Exploring an antibody interface with the RlpA SPOR domain

The target is the SPOR domain of the endolytic peptidoglycan transglycosylase RlpA from Neisseria meningitidis.

Target sequence: VAENKDIFIDLKSFGTEHEAQAYLNQAAQNLASSASNPNLSVEKRRYEYVVKMGPFASQERAAEAEAQARGMVRAVLTAG

Starting antibody Fv, numbered sequentially along each chain: VH: QVQLQESGPGLVKPSETLSLTCTVSGFSIRNQEWHWVRQAPGKGLEWLGVIYSNGNTNYNTPFTSRLTISVDTSKNQFSLKLSSVTAADTAVYYCARSFLTAFDHWGQGTLVTVSS VL: EIVLTQSPDFQSVTPKEKVTITCRASQSVYSNLHWYQQKPDQSPKLLIKHASTLLSGIPSRFSGSGSGTDFTLTINSLEAEDAATYYCQQDYRIPYTFGQGTKLEIK

Backbone model:
């Protein structure tokens, strides 16, 4: 059975790519100190830009990675 | 496994200060966002404010003059002080965690009654 | 402040029916909209985050959809244990806000 490598966790969404990239950059810097250091990416959707974490092989692995990152990552704040 | 537990007096007199503590266990309080949310009896949920790991806070507008949220990392706790309370502040008070998304962990809640 | 308005306020539902709850935001929150379930005398429980992501351990009969200002929580085949009050919540802009709640009861 092939693993599903397209599992992502949506984190936050924005009206512009600039805002999404700024949030991604701050989150990535905070995550760099964590053991999991999950990949982040920006996806353009029809009406928004979404910062997402992944890919992961399964929903279970995604949940494990998110829990680990949450324990290792400083809060990231951006203007709206 | 993150667990949150509110503690503090269940009865507070009008005009005094409501003081609550949330004890976080199973994980460090650092690098997370910590919130207070309340619910008046029979009513909906109302977000009060947040404290970040760097000590910065944001408060809901009606509470900016009365609310203080603080953190004590050595005790793995954060707290709420709400001054000049009235009967309108009677509610169940919840502490909650967020990081990156939504409130994914909540305390059990503690009822605080403001009464003479 | 972003006001979230839920519909309906209350619904009495027969088990196994499909239930739809809506949440409308006064301005776009993009997909930064979350759904919680609260049973009597319990803390809220996160069901769905970021409009449509179902939390681990939540039954697959729950789903969420929408973006911008219009969001929907769906329970495909209602079970008795789903009797609760449901809240939407946005974390796009401070202050964070909740909808007024939708109470589901079982007939």
């Amino acid at each position: 059975v092939a693993e599903n490598k397209d599992i992502f966790i949506d984190l936050k969404s924005f009206g512009t790519e600039h805002e999404a990239q700024a949030y991604l950059n701050q989150a990535a810097q905070n995550l760099a100190s964590s053991a999991s250091n999950p990949n982040l990416s920006v996806e353009k959707r029809r009406y928004e830009y979404v910062v997402k974490m992944g890919p992961f092989a399964s929903q279970e692995r995604a949940a494990e990675a998110e829990a680990q990152a949450r324990g290792m990552v400083r809060a990231v704040l951006t203007a709206g | 496994q993150v667990q949150l537990q509110e503690s503090g007096p269940g009865l507070v007199k009008p005009s005094e200060t409501l003081s609550l503590t949330c004890t976080v266990s199973g994980f460090s309080i650092r690098n997370q966002e910590w919130h207070w949310v309340r619910q008046a009896p029979g009513k909906g949920l109302e977000w009060l404010g947040v404290i970040y790991s760097n000590g910065n806070t944001n408060y809901n507008t009606p509470f900016t003059s009365r609310l203080t949220i603080s953190v004590d990392t050595s005790k793995n706790q954060f707290s709420l002080k709400l001054s000049s309370v009235t009967a309108a502040d009677t509610a169940v008070y919840y502490c909650a965690r967020s990081f990156l998304t939504a409130f994914d962990h909540w305390g059990q809640g503690t009822l605080v009654t403001v009464s003479s | 402040e972003i006001v979230l308005t839920q519909s309906p306020d209350f619904q009495s539902v027969t088990p196994k029916e499909k239930v739809t709850i809506t949440c409308r935001a006064s301005q776009s929150v993009y997909s930064n909209l979350h759904w919680y379930q609260q049973k009597p005398d319990q803390s809220p429980k996160l069901l769905i985050k970021h409009a449509s992501t179902l939390l681990s351990g939540i039954p697959s009969r729950f789903s969420g959809s929408g973006s911008g200002t219009d969001f929907t929580l769906t329970i495909n085949s209602l079970e008795a244990e789903d009797a609760a009050t449901y809240y939407c919540q946005q974390d796009y802009r401070i202050p964070y806000t909740f909808g007024q709640g939708t109470k589901l009861e079982i007939k």

Every structure and binding effect described here is computed, not measured.

What happens with light L55M in CDR-L2 and light R93N in CDR-L3? The mutant is predicted to improve binding. Light L55 has no consistent partner, whereas the longer, flexible methionine rests against target loop residue M72. Light 93 makes no lasting contact in either form. Elsewhere, heavy T101 gains a hydrogen bond to the backbone of target L11. Neither substitution can be credited alone, and both are carried forward.

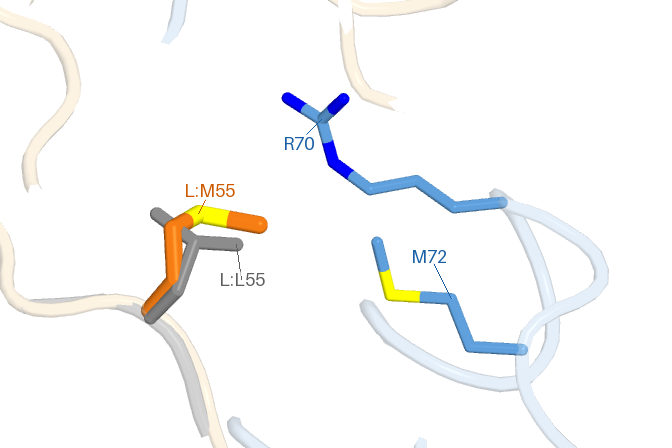
Light L55M near target R70 and M72, with the old binder laid onto the new pose (old side chain gray, new orange, target blue). These views use one predicted model apiece and draw its polar contacts as dashes; some don't hold up in repeat predictions, and the text doesn't count them.

How do heavy N56I in CDR-H2 and heavy T101S in CDR-H3 fare? They probably come out behind in the prediction and are dropped. Heavy 56 has no stable contact before or after. Serine at heavy 101 keeps the hydrogen bonds to target L11 and R70, but it lacks threonine's methyl group and loses the packing against target K12.

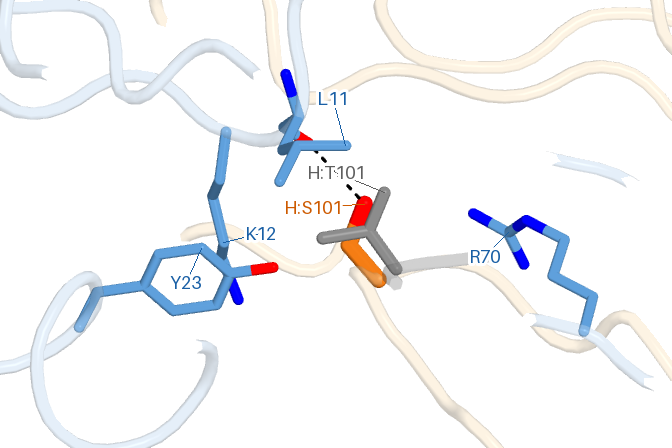
Heavy T101S with target L11, K12, Y23 and R70.

What does light Y92D do in CDR-L3? It is favored by the calculation and joins the best design so far. The tyrosine only grazes target S13, F14 and E19, and the aspartate only S13. Nearby, light N32 gains packing against target K12, and light H50 a hydrogen bond to the target S13 backbone. Removing the ring may help these neighbors settle against the strand.

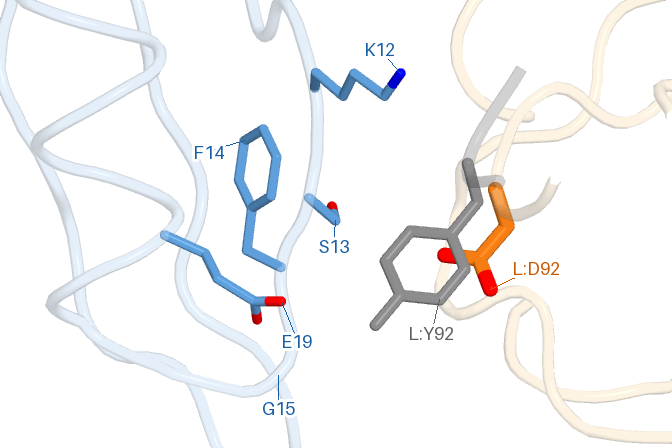
Light Y92D with target K12, S13, F14, G15 and E19.

What if heavy N31Y in CDR-H1 accompanies heavy T101S? The pair is predicted to impair binding and is set aside. Where asparagine brushes target N30, tyrosine lies against target N30 and S33 and bonds to N30 through its backbone. However, heavy 101 loses its bond to the target L11 backbone, and light H50 its bond to the target S13 backbone. The new contacts may not repay those lost along the strand.

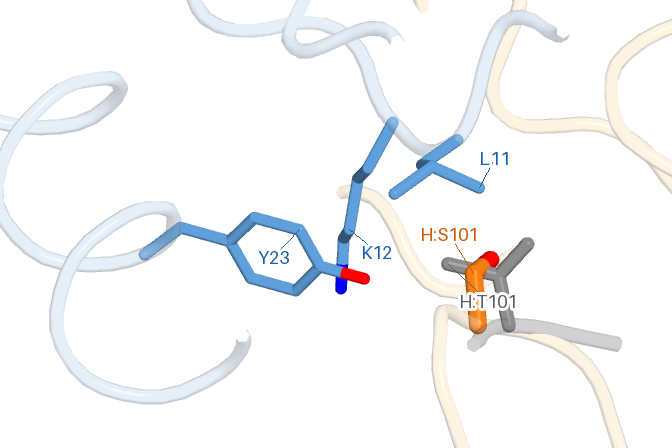
Heavy T101S with target L11, K12 and Y23.

Does reversing a charge with light D92K matter? It is predicted to be neutral, so aspartate stays. Lysine gives up the faint contact with target S13 and finds no regular partner. Since either charge serves, the earlier gain probably owes more to removing tyrosine than to adding an acid.

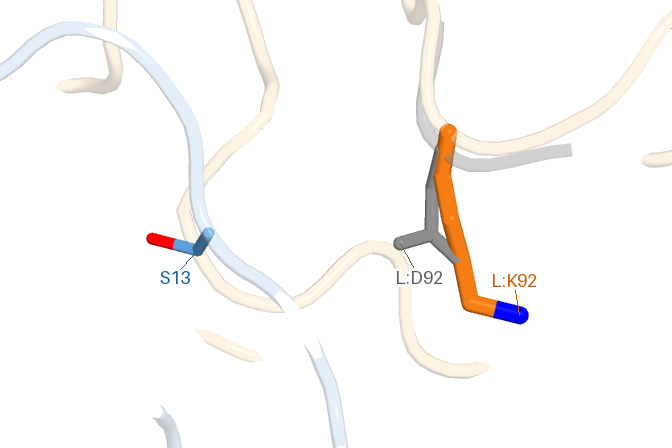
Light D92K beside target S13.

What follows from heavy N31M with light N32E in CDR-L1? The mutant is strongly disfavored by the calculation and is discarded. Heavy N31 scarcely reaches target N30, but light N32 fits against target K12 and S13 and hydrogen-bonds to the S13 backbone. No reliable pose emerges for the mutant, so suspicion of the light substitution rests on the old contacts alone.

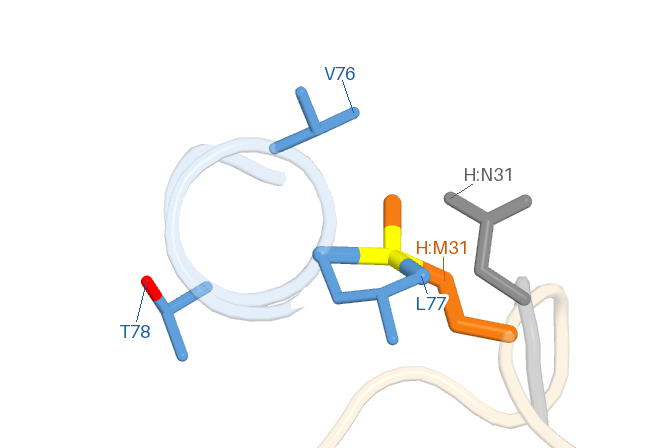
Heavy N31M with target V76, L77 and T78, the old binder laid onto the new pose.

How does light H50I in CDR-L2 compare? It comes out far behind in the prediction, and histidine stays. The histidine lies along target D10, L11 and K12 and hydrogen-bonds to target S13. Isoleucine's branched hydrocarbon side chain cannot form such bonds, a plausible cause, although this mutant's placement is too uncertain to show it.

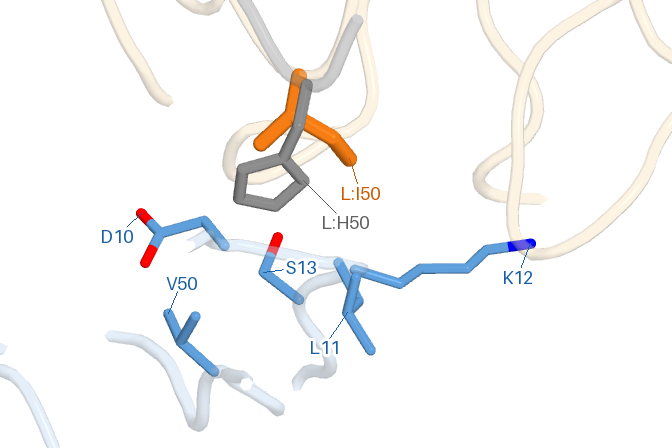
Light H50I with target D10, L11, K12, S13 and V50.

What is the effect of heavy G26Q in CDR-H1? It is predicted to be neutral and is not retained. Glycine's glancing contact with target R74 becomes a hydrogen bond between backbones, and heavy S28 forms another with target V73. These additions do not explain the unchanged outcome.

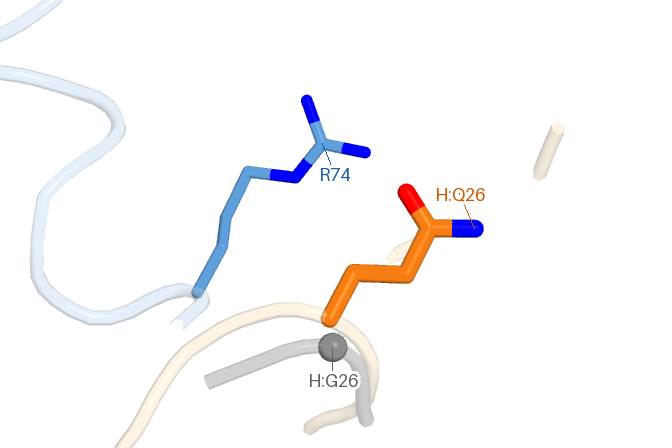
Heavy G26Q beside target R74.

And heavy S28I, in the same loop? It comes out level in the prediction, so serine remains. Serine just reaches target A75, whereas isoleucine spreads over target V73 through V76 and forms a backbone bond with target R74. Meanwhile, heavy F99 loses packing against target L31 and R70, so gains at the edge may be offset at the center.

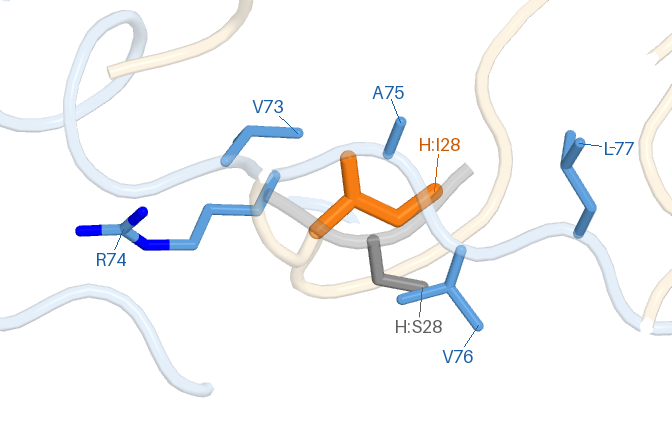
Heavy S28I with target V73, R74, A75, V76 and L77.

What about light N32Q? It is predicted to be strongly deleterious and is rejected. Glutamine keeps the amide and adds just one methylene, yet the complex can no longer be modelled with confidence. The fit against target K12 and S13 seems to depend on asparagine's shorter reach.

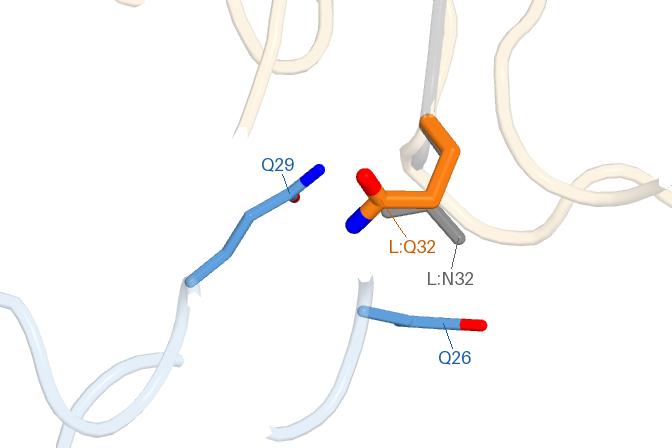
Light N32Q with target Q26 and Q29, the old binder laid onto the new pose.

What does adding a hydroxyl through heavy F99Y do in CDR-H3? The mutant is disfavored by the calculation, and phenylalanine stays. That ring nestles among target helix residues N30, L31, A69 and R70. Tyrosine leaves N30 and L31 and hydrogen-bonds to the target backbone at A69, R70 and M72, while heavy R97 and L100 lose contacts with target R70. Satisfying the hydroxyl may pull the loop out of position.

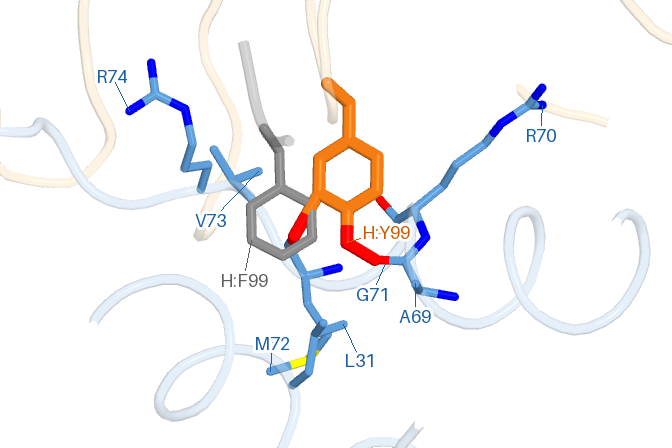
Heavy F99Y with target L31 and A69 through R74.

How does heavy T101S behave alone? It is predicted to be neutral and is not adopted. Serine keeps contact with target K12 and R70, but loses the bond to target L11 and the packing against target Y23. This tolerance suggests that the earlier pairs containing it suffer from their other substitution, or from the combination.

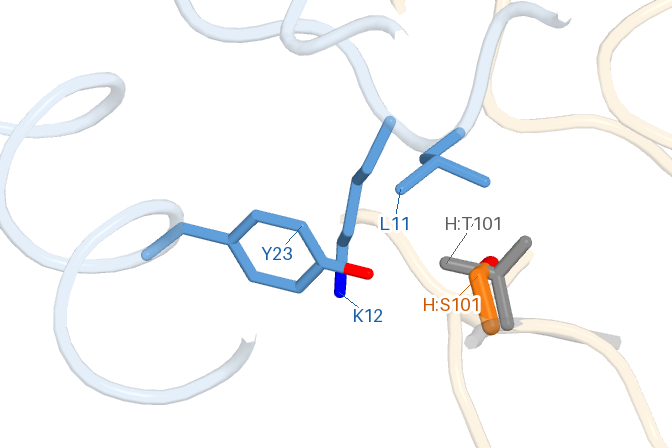
Heavy T101S near target L11, K12 and Y23.

What happens when heavy S28L is paired with heavy F99Q? The mutant falls far behind in the prediction and is dropped. It has no dependable pose to inspect. Heavy S28 hardly meets the target, while heavy F99 lies against its helices, so trading that ring for a polar amide is the likelier cause, though it is not tested alone.

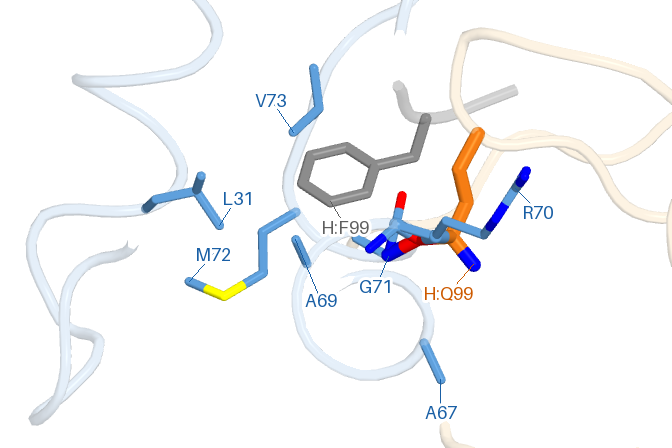
Heavy F99Q with target L31, A67 and A69 through V73.

Does heavy T101N make a difference? It is predicted to be neutral, leaving threonine in place. Asparagine preserves the hydrogen bonds to target L11 and R70 and shifts its packing from target K12 and Y23 to L11. This position appears to accept several small polar side chains.

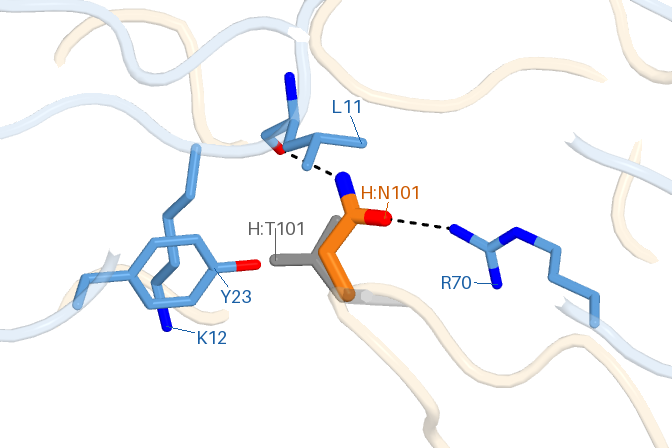
Heavy T101N with target L11, K12, Y23 and R70.

What of heavy L100Q in CDR-H3 with light K49Y in the framework? They are predicted to impair binding severely, and neither is kept. Heavy L100 offers a nonpolar surface to target L11, L31 and R70. Light K49 forms a salt bridge with target E66 and bonds to the target D10 backbone. The mutant removes both the nonpolar surface and the charge, but its pose is uncertain and the two effects cannot be separated.

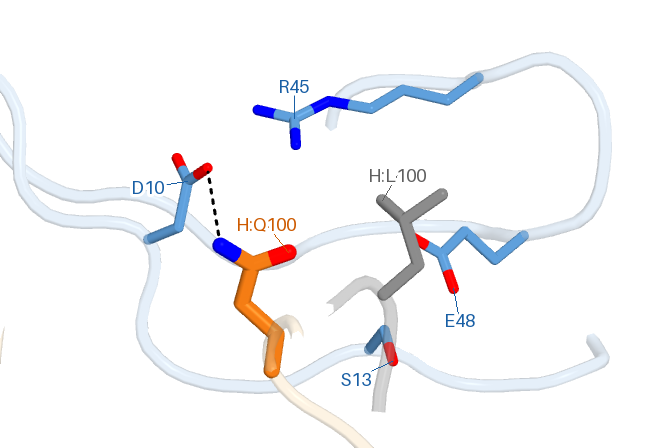
Heavy L100Q with target D10, S13, R45 and E48, the old binder laid onto the new pose.

How does heavy D104W in CDR-H3 fare? It is predicted to be beneficial and enters the best design so far. Aspartate forms a salt bridge with target R70, whereas tryptophan lies across target E66, R70 and M72. Heavy L100 also gains contact with target A27. Broad packing against methionine and the hydrocarbon stems of the charged residues apparently outweighs the lost charge pair.

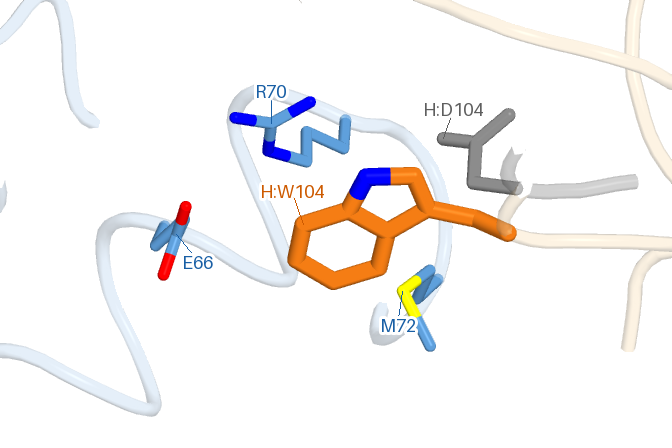
Heavy D104W with target E66, R70 and M72.

What does light N32E do by itself? It is strongly disfavored by the calculation, so asparagine and its contacts with target K12 and S13 are retained. The mutant cannot be placed reliably. Glutamate and glutamine are both longer than asparagine and both fare badly, which points to fit more than charge. This substitution could also account for the earlier result alongside heavy N31M.

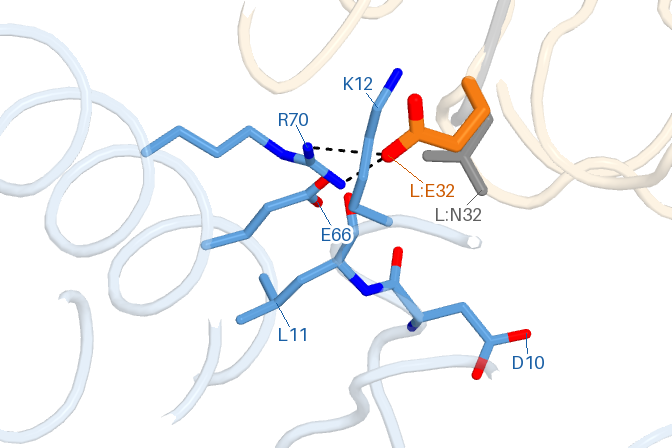
Light N32E with target D10, L11, K12, E66 and R70, the old binder laid onto the new pose.

The best design overall carries heavy D104W and light L55M, Y92D and R93N. It comes out far ahead of the start in the prediction, with moderate confidence in its modelled interface.

Final sequence: VH: QVQLQESGPGLVKPSETLSLTCTVSGFSIRNQEWHWVRQAPGKGLEWLGVIYSNGNTNYNTPFTSRLTISVDTSKNQFSLKLSSVTAADTAVYYCARSFLTAFWHWGQGTLVTVSS VL: EIVLTQSPDFQSVTPKEKVTITCRASQSVYSNLHWYQQKPDQSPKLLIKHASTLMSGIPSRFSGSGSGTDFTLTINSLEAEDAATYYCQQDDNIPYTFGQGTKLEIK

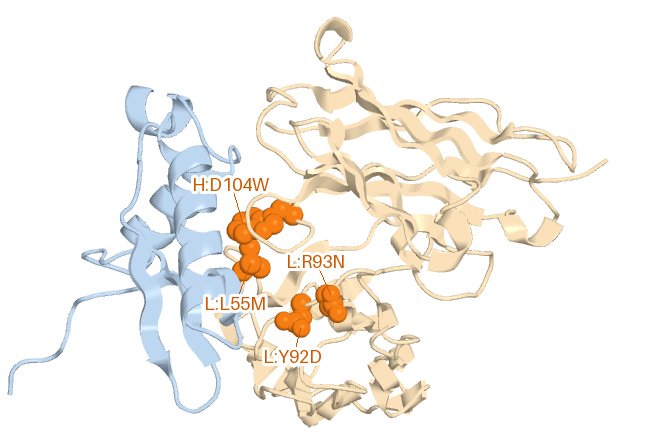
The final complex, with the target pale blue, the binder pale orange and side chains that differ from the start as orange spheres.

The predictions favor a binder that holds both the target strand from D10 to F14 and the helical surface around target R70. Along the strand, they prefer a short amide at light 32 and histidine at light 50, each combining packing with hydrogen bonding. Light Y30, S31 and D91 add contacts, though no mutant tests them. Against the helices, they favor phenylalanine at heavy 99 and a broad aromatic ring at heavy 104. Nonpolar heavy L100 and positive light K49 look worth preserving, although they are tested only together.

Heavy 101 accepts small polar residues, light 92 does better with either charge than with tyrosine, and light M55 belongs to a favored pair. The calculations argue against lengthening light 32, putting isoleucine at light 50 or making heavy 99 more polar, and extra contacts from heavy 26 or 28 bring no predicted gain in binding.